The target is PhnG, a phosphonate C-P lyase system protein from Bacillaceae: MEQTLRSEVLAEAPLEELVQWVGQIEEVAEVTVMKKPELGLVMMRVKESVEEQMFNLGELLITECTVSVDGDLGFSAILGQHEQKGKALAIIDAVLHSPSIKWVDIKIEIEKWLEVKRHQQEFEKKKQFVMMNRTKVNFDVMDE

The starting binder is a 112-residue nanobody, numbered sequentially along its chain: EVQLVESGGGLVQAGGSLRLSCVASGIDLNTTDFAWYRQPPGNERDWVATILRIFKFYADSVKGRFTVSRDNAKNTLYLQMNSLEPEDTATYYCWDLVADIWGQGTLVTVSS

Modelled complex:
Amino acid sequence: MEQTLRSEVLAEAPLEELVQWVGQIEEVAEVTVMKKPELGLVMMRVKESVEEQMFNLGELLITECTVSVDGDLGFSAILGQHEQKGKALAIIDAVLHSPSIKWVDIKIEIEKWLEVKRHQQEFEKKKQFVMMNRTKVNFDVMDE
Amino acid sequence: EVQLVESGGGLVQAGGSLRLSCVASGIDLNTTDFAWYRQPPGNERDWVATILRIFKFYADSVKGRFTVSRDNAKNTLYLQMNSLEPEDTATYYCWDLVADIWGQGTLVTVSS
Repeated sequence: MEQTLRSEVLAEAPLEELVQWVGQIEEVAEVTVMKKPELGLVMMRVKESVEEQMFNLGELLITECTVSVDGDLGFSAILGQHEQKGKALAIIDAVLHSPSIKWVDIKIEIEKWLEVKRHQQEFEKKKQFVMMNRTKVNFDVMDE
Repeated sequence: EVQLVESGGGLVQAGGSLRLSCVASGIDLNTTDFAWYRQPPGNERDWVATILRIFKFYADSVKGRFTVSRDNAKNTLYLQMNSLEPEDTATYYCWDLVADIWGQGTLVTVSS
């Protein structure tokens, strides 16, 4: 799974499931909060379709967190105000990027779990797309 | 060659129970992880449950009512469904995460 896609899938995962992974990690590792979950702002940039230039569209409220898991740093930045989820994601990020062999098995299991989450999220997106297309067709027919 | 076959579906009244089975064939598996999905009539597939080596995960709509399990000796995945509701009516599929294959599905109908 590509790293950008992995971050997107993780950010949308349910907190209850993230907490289960965190629980496994905390049983065998020391977690230190380096930067507690705090609100921040980030510039949203878009590629202009005519000239393909980037420009700022606006600002987004995000929650940022930094942790250390047995000395390996982990980071999270998620849309909105989600302090508990931000911490959980930062802990999982530290493990996913850690070179320690102690995490090899749990990394494999997290990747498998993420594939199920990716499929679930894809089915939800497809469901929303079908509903929006039905509404568009109905409006077109009615406005004639 | 490689197949997943679901069974155990049928008609049941609300409040009833069913046990679904998913038998893998053509694979000598003691390692694969599975998910159950369901497709309600006229809708897309929804995730139901996942069984990994150490964790089981459930959708909120089935948590406390459904239980996944496996029998590695029989190469079979189970979905125990209790306290069934009409909203549980769907075709249920098992999915092998490693092989990326789906079964043909088994229909569950829950009447009021």

The site is largely helical and draws on two stretches of the target, around E16 to Q24 and E109 to K127. Target W21, W113, V116 and F123 offer hydrophobic surface among charged neighbours such as E17, E109 and K112. The nanobody starts with CDR2 against the two tryptophans, CDR3 against V116 and its framework against F123. All structures and binding changes here are computed, and none has been confirmed by measurement.

The first design puts two CDR2 substitutions into the starting nanobody, R to Y at position 53 and F to D at position 57, and is predicted to be a far weaker binder. R53 originally rests on target E109, while F57 covers target E17, Q20, W21 and W113. The variant cannot be placed reliably. An aspartate probably suits those tryptophans and the acidic E17 poorly, but either substitution could be responsible.

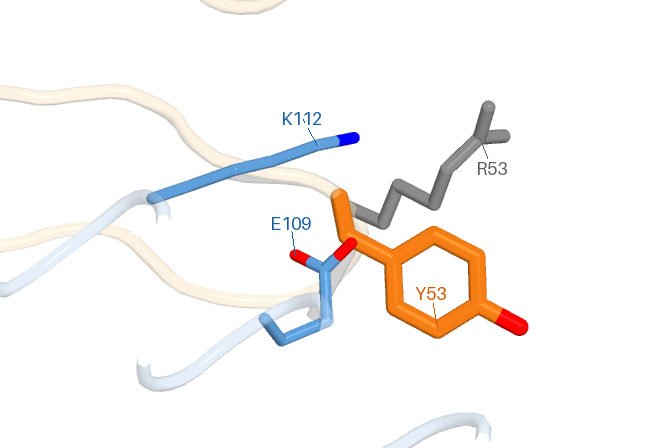
R to Y at position 53 near target E109 and K112, with the variant laid onto the earlier pose (old side chain gray, new orange, target blue). Each close-up shows one of several predicted models, with close polar atoms joined by dashes; the discussion ignores those that don't recur across predictions.

For predicted binding, D to S at position 28 with F to I at position 55 is beneficial. Position 28, in CDR1, makes no lasting contact in either form. In CDR2, I55 keeps the phenylalanine's contacts with target Q20 and W21 and gives up Q24, so an aromatic ring seems unnecessary there. The contacts do not explain the gain, but both substitutions carry forward, making this design the current lead.

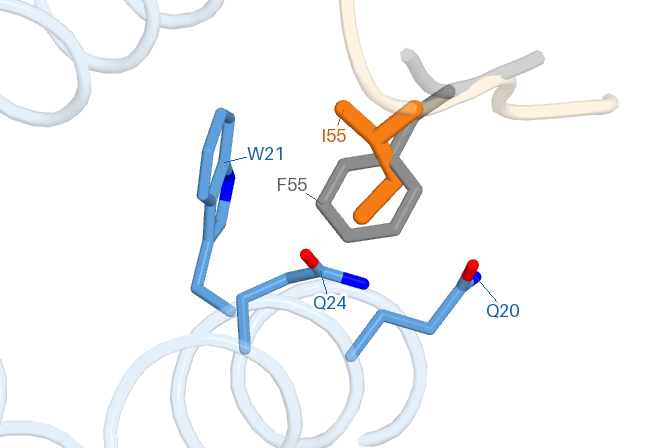
F to I at position 55, beside target Q20, W21 and Q24.

Applied to the current lead, D to H at position 33 with F to D at position 57 strongly disfavors modelled binding. No dependable pose emerges. In the lead, CDR1's D33 forms a salt bridge with target K112, though it also lies near the like-charged E109. The pair removes that bridging charge and again offers an acid to the target's tryptophans. Suspicion falls on D57, though its effect is not isolated.

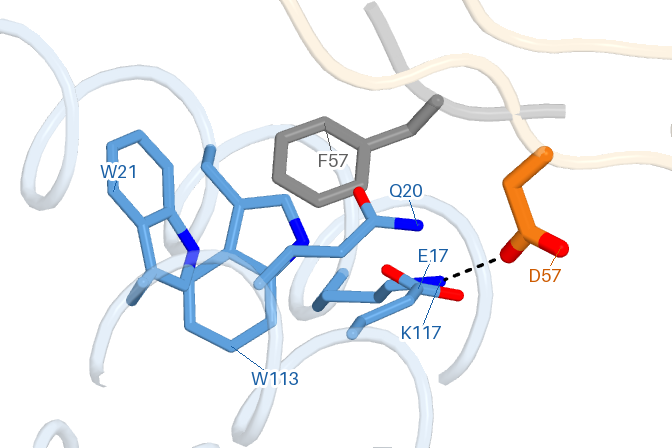
F to D at position 57, with target E17, Q20, W21, W113 and K117.

The computed binding call for F to V at position 57 with V to E at position 98 is a loss. V57 reaches only target E17, leaving Q20, W21 and W113, while position 98 in CDR3 has no stable contact before or after. Nearby, binder L52 loses target W21 as binder I54 picks it up. Valine is hydrophobic but probably too short to span this patch.

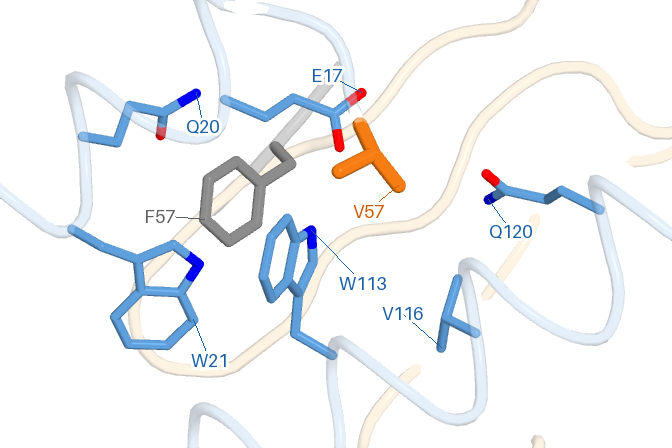
F to V at position 57, facing target E17, Q20, W21 and W113.

With I to P at position 55 and Y to Q at position 58, affinity is expected to fall sharply. In the lead, I55 lies against target Q20 and W21, and Y58 only grazes target E17. The variant has no trustworthy placement. Proline may distort CDR2 by restricting its backbone, or the tyrosine may support the loop's shape.

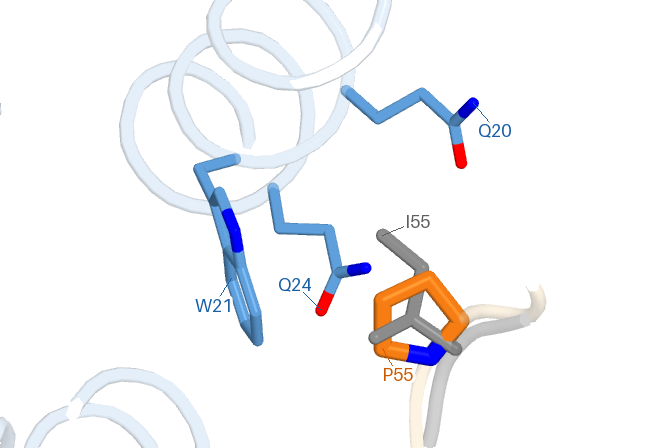
I to P at position 55, near target Q20, W21 and Q24.

For F to M at position 57 with L to F at position 97, predicted binding moves upward. The pose shifts: M57 keeps target E17 and W113 and trades Q20 and W21 for V116 and K117. In CDR3, F97 keeps target V116 and trades K112 for H119. Binder I54 gains target W21 and E109, and binder I55 gains target W113, while some CDR1 and framework contacts lapse. A long, flexible methionine may let CDR2 settle around the tryptophans, though the larger ring at 97 could matter as much. Both substitutions join the current lead.

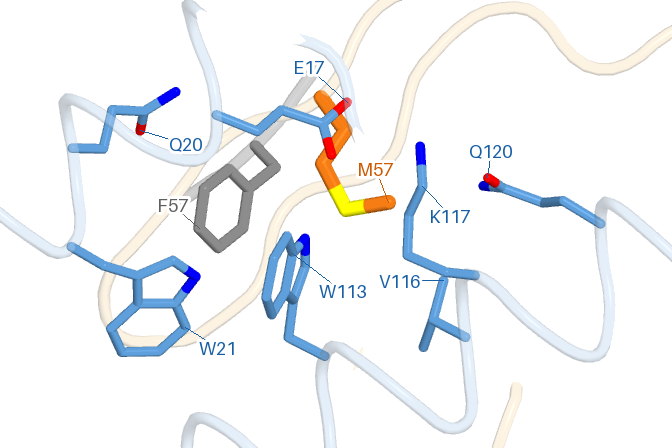
F to M at position 57, among target E17, Q20, W21, W113, V116 and K117.

Built from this lead, the design with D to W at position 33 and M to Y at position 57 is modelled as much the weaker binder. W33 leans on target K112 and V116, where the aspartate only brushes K112. Y57 retains target E17 and W113 but loses V116 and K117. Two bulky, rigid rings may fit this pose poorly despite the added contact at 33.

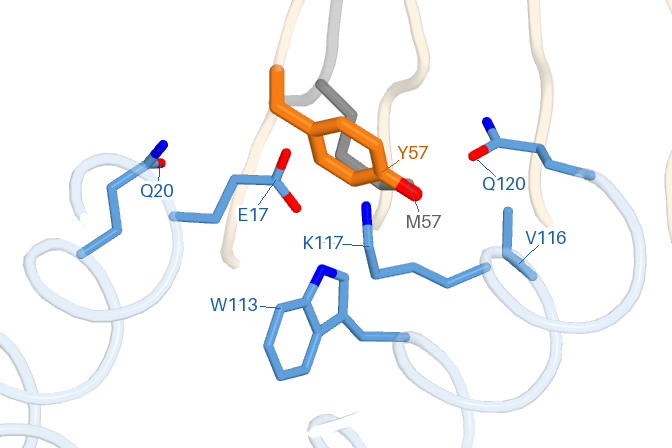
M to Y at position 57, with target E17, W113, V116 and K117.

As far as computed binding goes, I to L at position 54 is beneficial. Leucine touches the same target residues as isoleucine, W21, Q24 and E109, and neighbouring binder R53 gains a salt bridge with target D105. Moving the side chain's branch away from the backbone may let CDR2 sit more comfortably. This substitution earns its gain alone and is kept in the current lead.

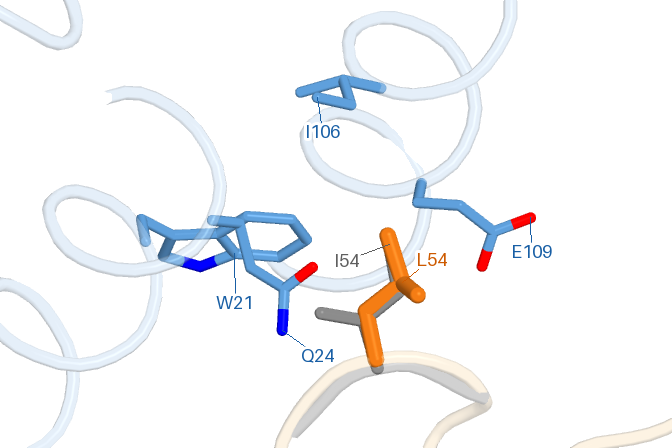
I to L at position 54, beside target W21, Q24, I106 and E109.

Applied to that lead, L to M at position 52 with A to S at position 99 is predicted to be binding-neutral. In CDR2, M52 keeps target W113 and extends to K112 and V116, but binder M57 loses target K117. Position 99, in CDR3, has no regular contact either way. The changes may simply offset each other, and neither substitution is kept.

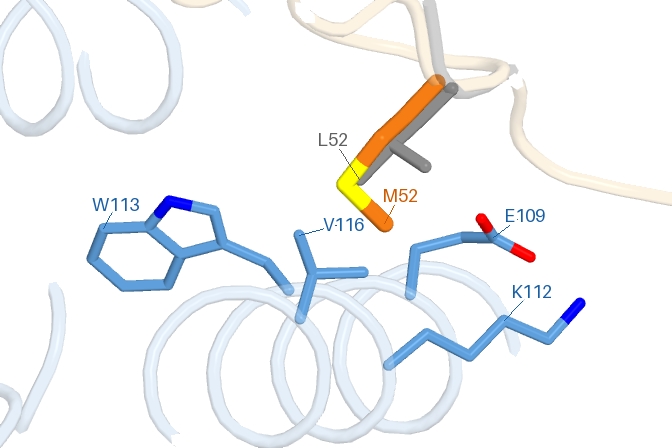
L to M at position 52, near target E109, K112, W113 and V116.

The modelled binding call for R to K at position 53 with V to E at position 98 is no change. K53 still lies against target E109 but lacks arginine's salt bridges to D105 and E109, and E98 finds no consistent partner. Those bridges may be worth little, as is common for charge pairs that compete with water. The lead stands.

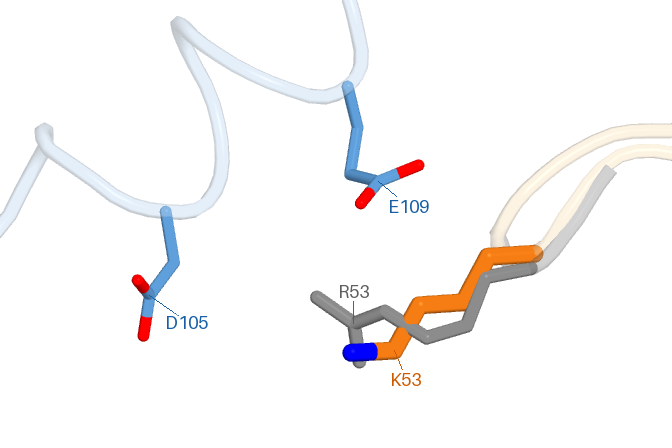
R to K at position 53, with target D105 and E109.

Given Y to H at position 58 and F to V at position 97, affinity is predicted to drop steeply. H58 loses a faint touch on target E17, and V97 keeps target V116 but exchanges H119 for K112. The pose moves, bringing binder D33 near the like-charged target E109 and parting binder R53 from E109 and binder L54 from target W21. A large residue at 97 may help hold the binder's orientation, although position 58 could also contribute.

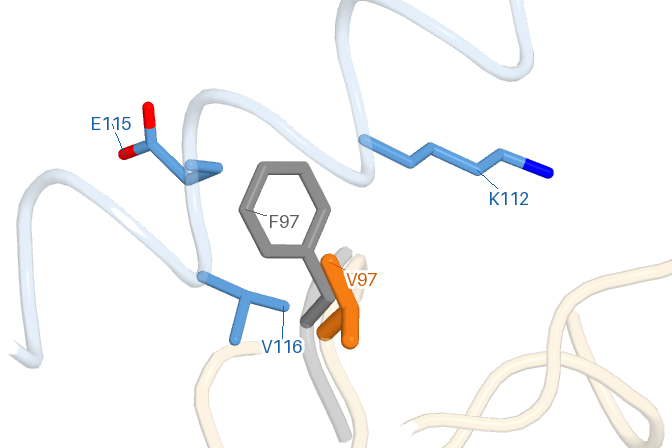
F to V at position 97 near target K112, E115 and V116, with the old binder laid onto the new pose.

For R to K at position 53 alone, computed binding moves in neither direction. Again the salt bridges to target D105 and E109 disappear while contact with E109 remains. A long, positive side chain seems sufficient beside these acids. The lead retains arginine.

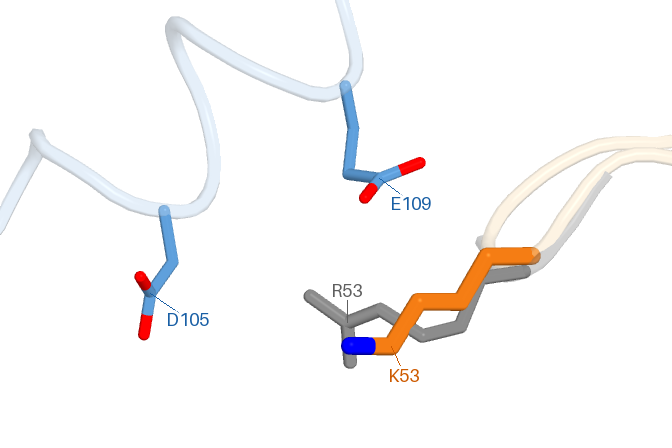
R to K at position 53, facing target D105 and E109.

The design with only V to E at position 98 is predicted to bind neither more nor less strongly than the current lead. Valine has no persistent contact, and glutamate merely skims target K112, so the position looks peripheral. This also points to V57 as the likelier cause of the earlier loss in which E98 took part. V98 stays.

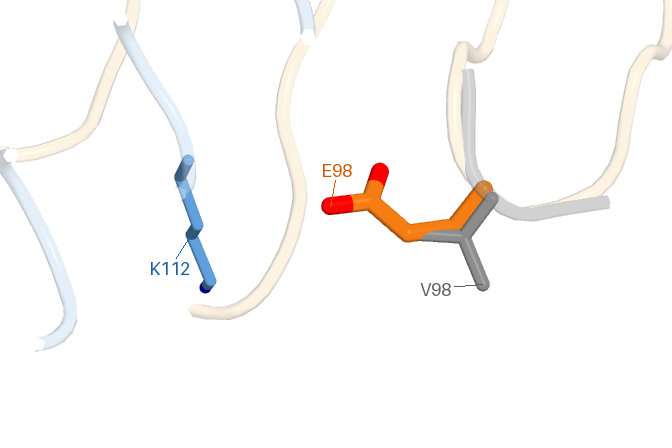
V to E at position 98, near target K112.

In terms of expected binding, R to G at position 53 with K to T at position 56 is severely detrimental. In the lead, R53 bridges to target D105 and E109, and K56 hydrogen-bonds through its backbone to target Q20. The variant's placement is too uncertain to read. Glycine may loosen CDR2 as well as removing a contact, and threonine's branch may disturb the backbone at 56.

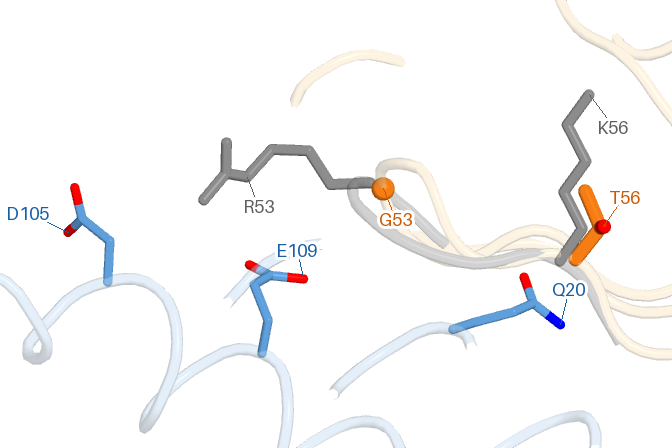
R to G at position 53 and K to T at position 56, with target Q20, D105 and E109.

Made in the current lead, T to D at position 31 is modelled as binding-neutral. Neither residue at this CDR1 position holds a contact with the target, so the added charge probably has little to act on. It is not carried forward.

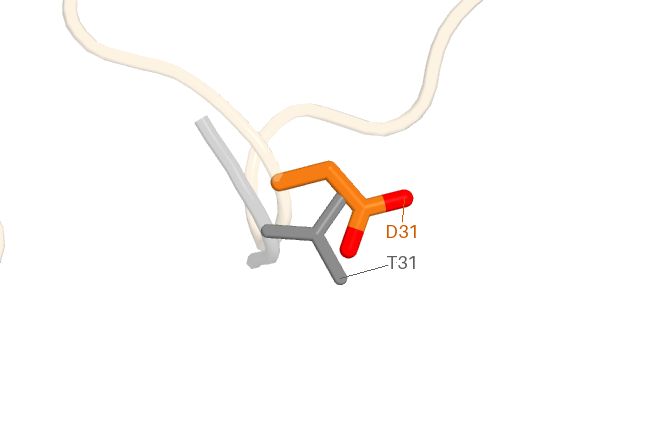
T to D at position 31, with no target residue close enough to draw.

The predicted binding call for T to I at position 50 is a large loss. This CDR2 threonine lightly touches target V116 and Q120, whereas isoleucine sits against V116 in a shifted pose. Binder L52 loses target W113, binder R53 no longer packs against target E109, and binder D46 loses its salt bridge with target K127. Binder D33 also approaches target E109. The extra bulk appears to buy a local contact by displacing more useful ones, and T50 remains.

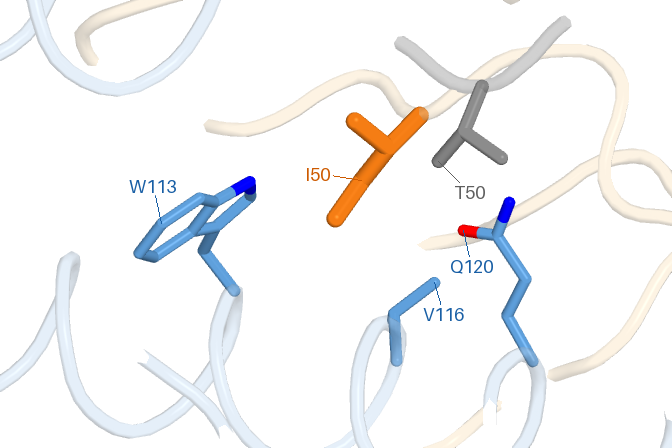
T to I at position 50, beside target W113, V116 and Q120.

The best design overall carries S28, L54, I55, M57 and F97, and is predicted to bind far better than the start, with a confidently modelled interface: EVQLVESGGGLVQAGGSLRLSCVASGISLNTTDFAWYRQPPGNERDWVATILRLIKMYADSVKGRFTVSRDNAKNTLYLQMNSLEPEDTATYYCWDFVADIWGQGTLVTVSS

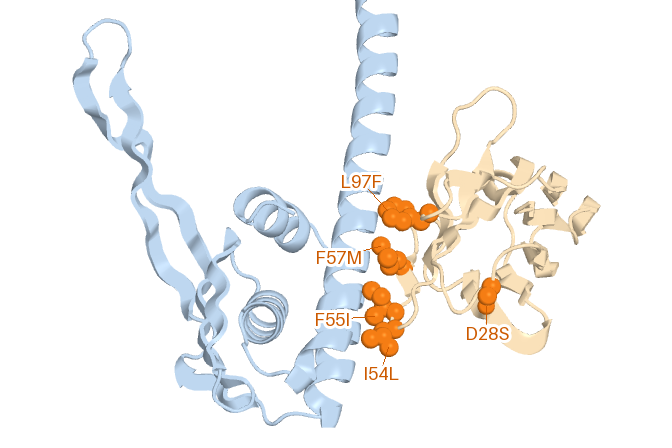
The whole final complex, with the target pale blue, the binder pale orange and side chains that differ from the start as orange spheres.

Against this target, the predictions favor a CDR2 that covers target W21 and W113 with nonaromatic hydrophobic side chains: leucine or methionine at 52, leucine at 54, isoleucine at 55 and a long, flexible methionine at 57. They favor arginine or lysine at 53 beside target E109, and phenylalanine at 97 against target V116 and H119. Of the retained substitutions, only L54 shows its benefit in isolation. Around this core, binder K56 hydrogen-bonds to target Q20, framework Y37 and W47 meet target F123 and Q120, and framework D46 and K63 form salt bridges with target K127 and E16.

The predictions argue against isoleucine's added bulk at 50. On the evidence of paired substitutions, they also discourage aspartate, valine or tyrosine at 57, glycine or tyrosine at 53, proline at 55 and valine at 97, and the accompanying changes at 33, 56 and 58 remain suspect. The substitutions tried at 31, 98 and 99 offer little. A new contact is best judged by whether CDR2 stays seated on the target's two tryptophans.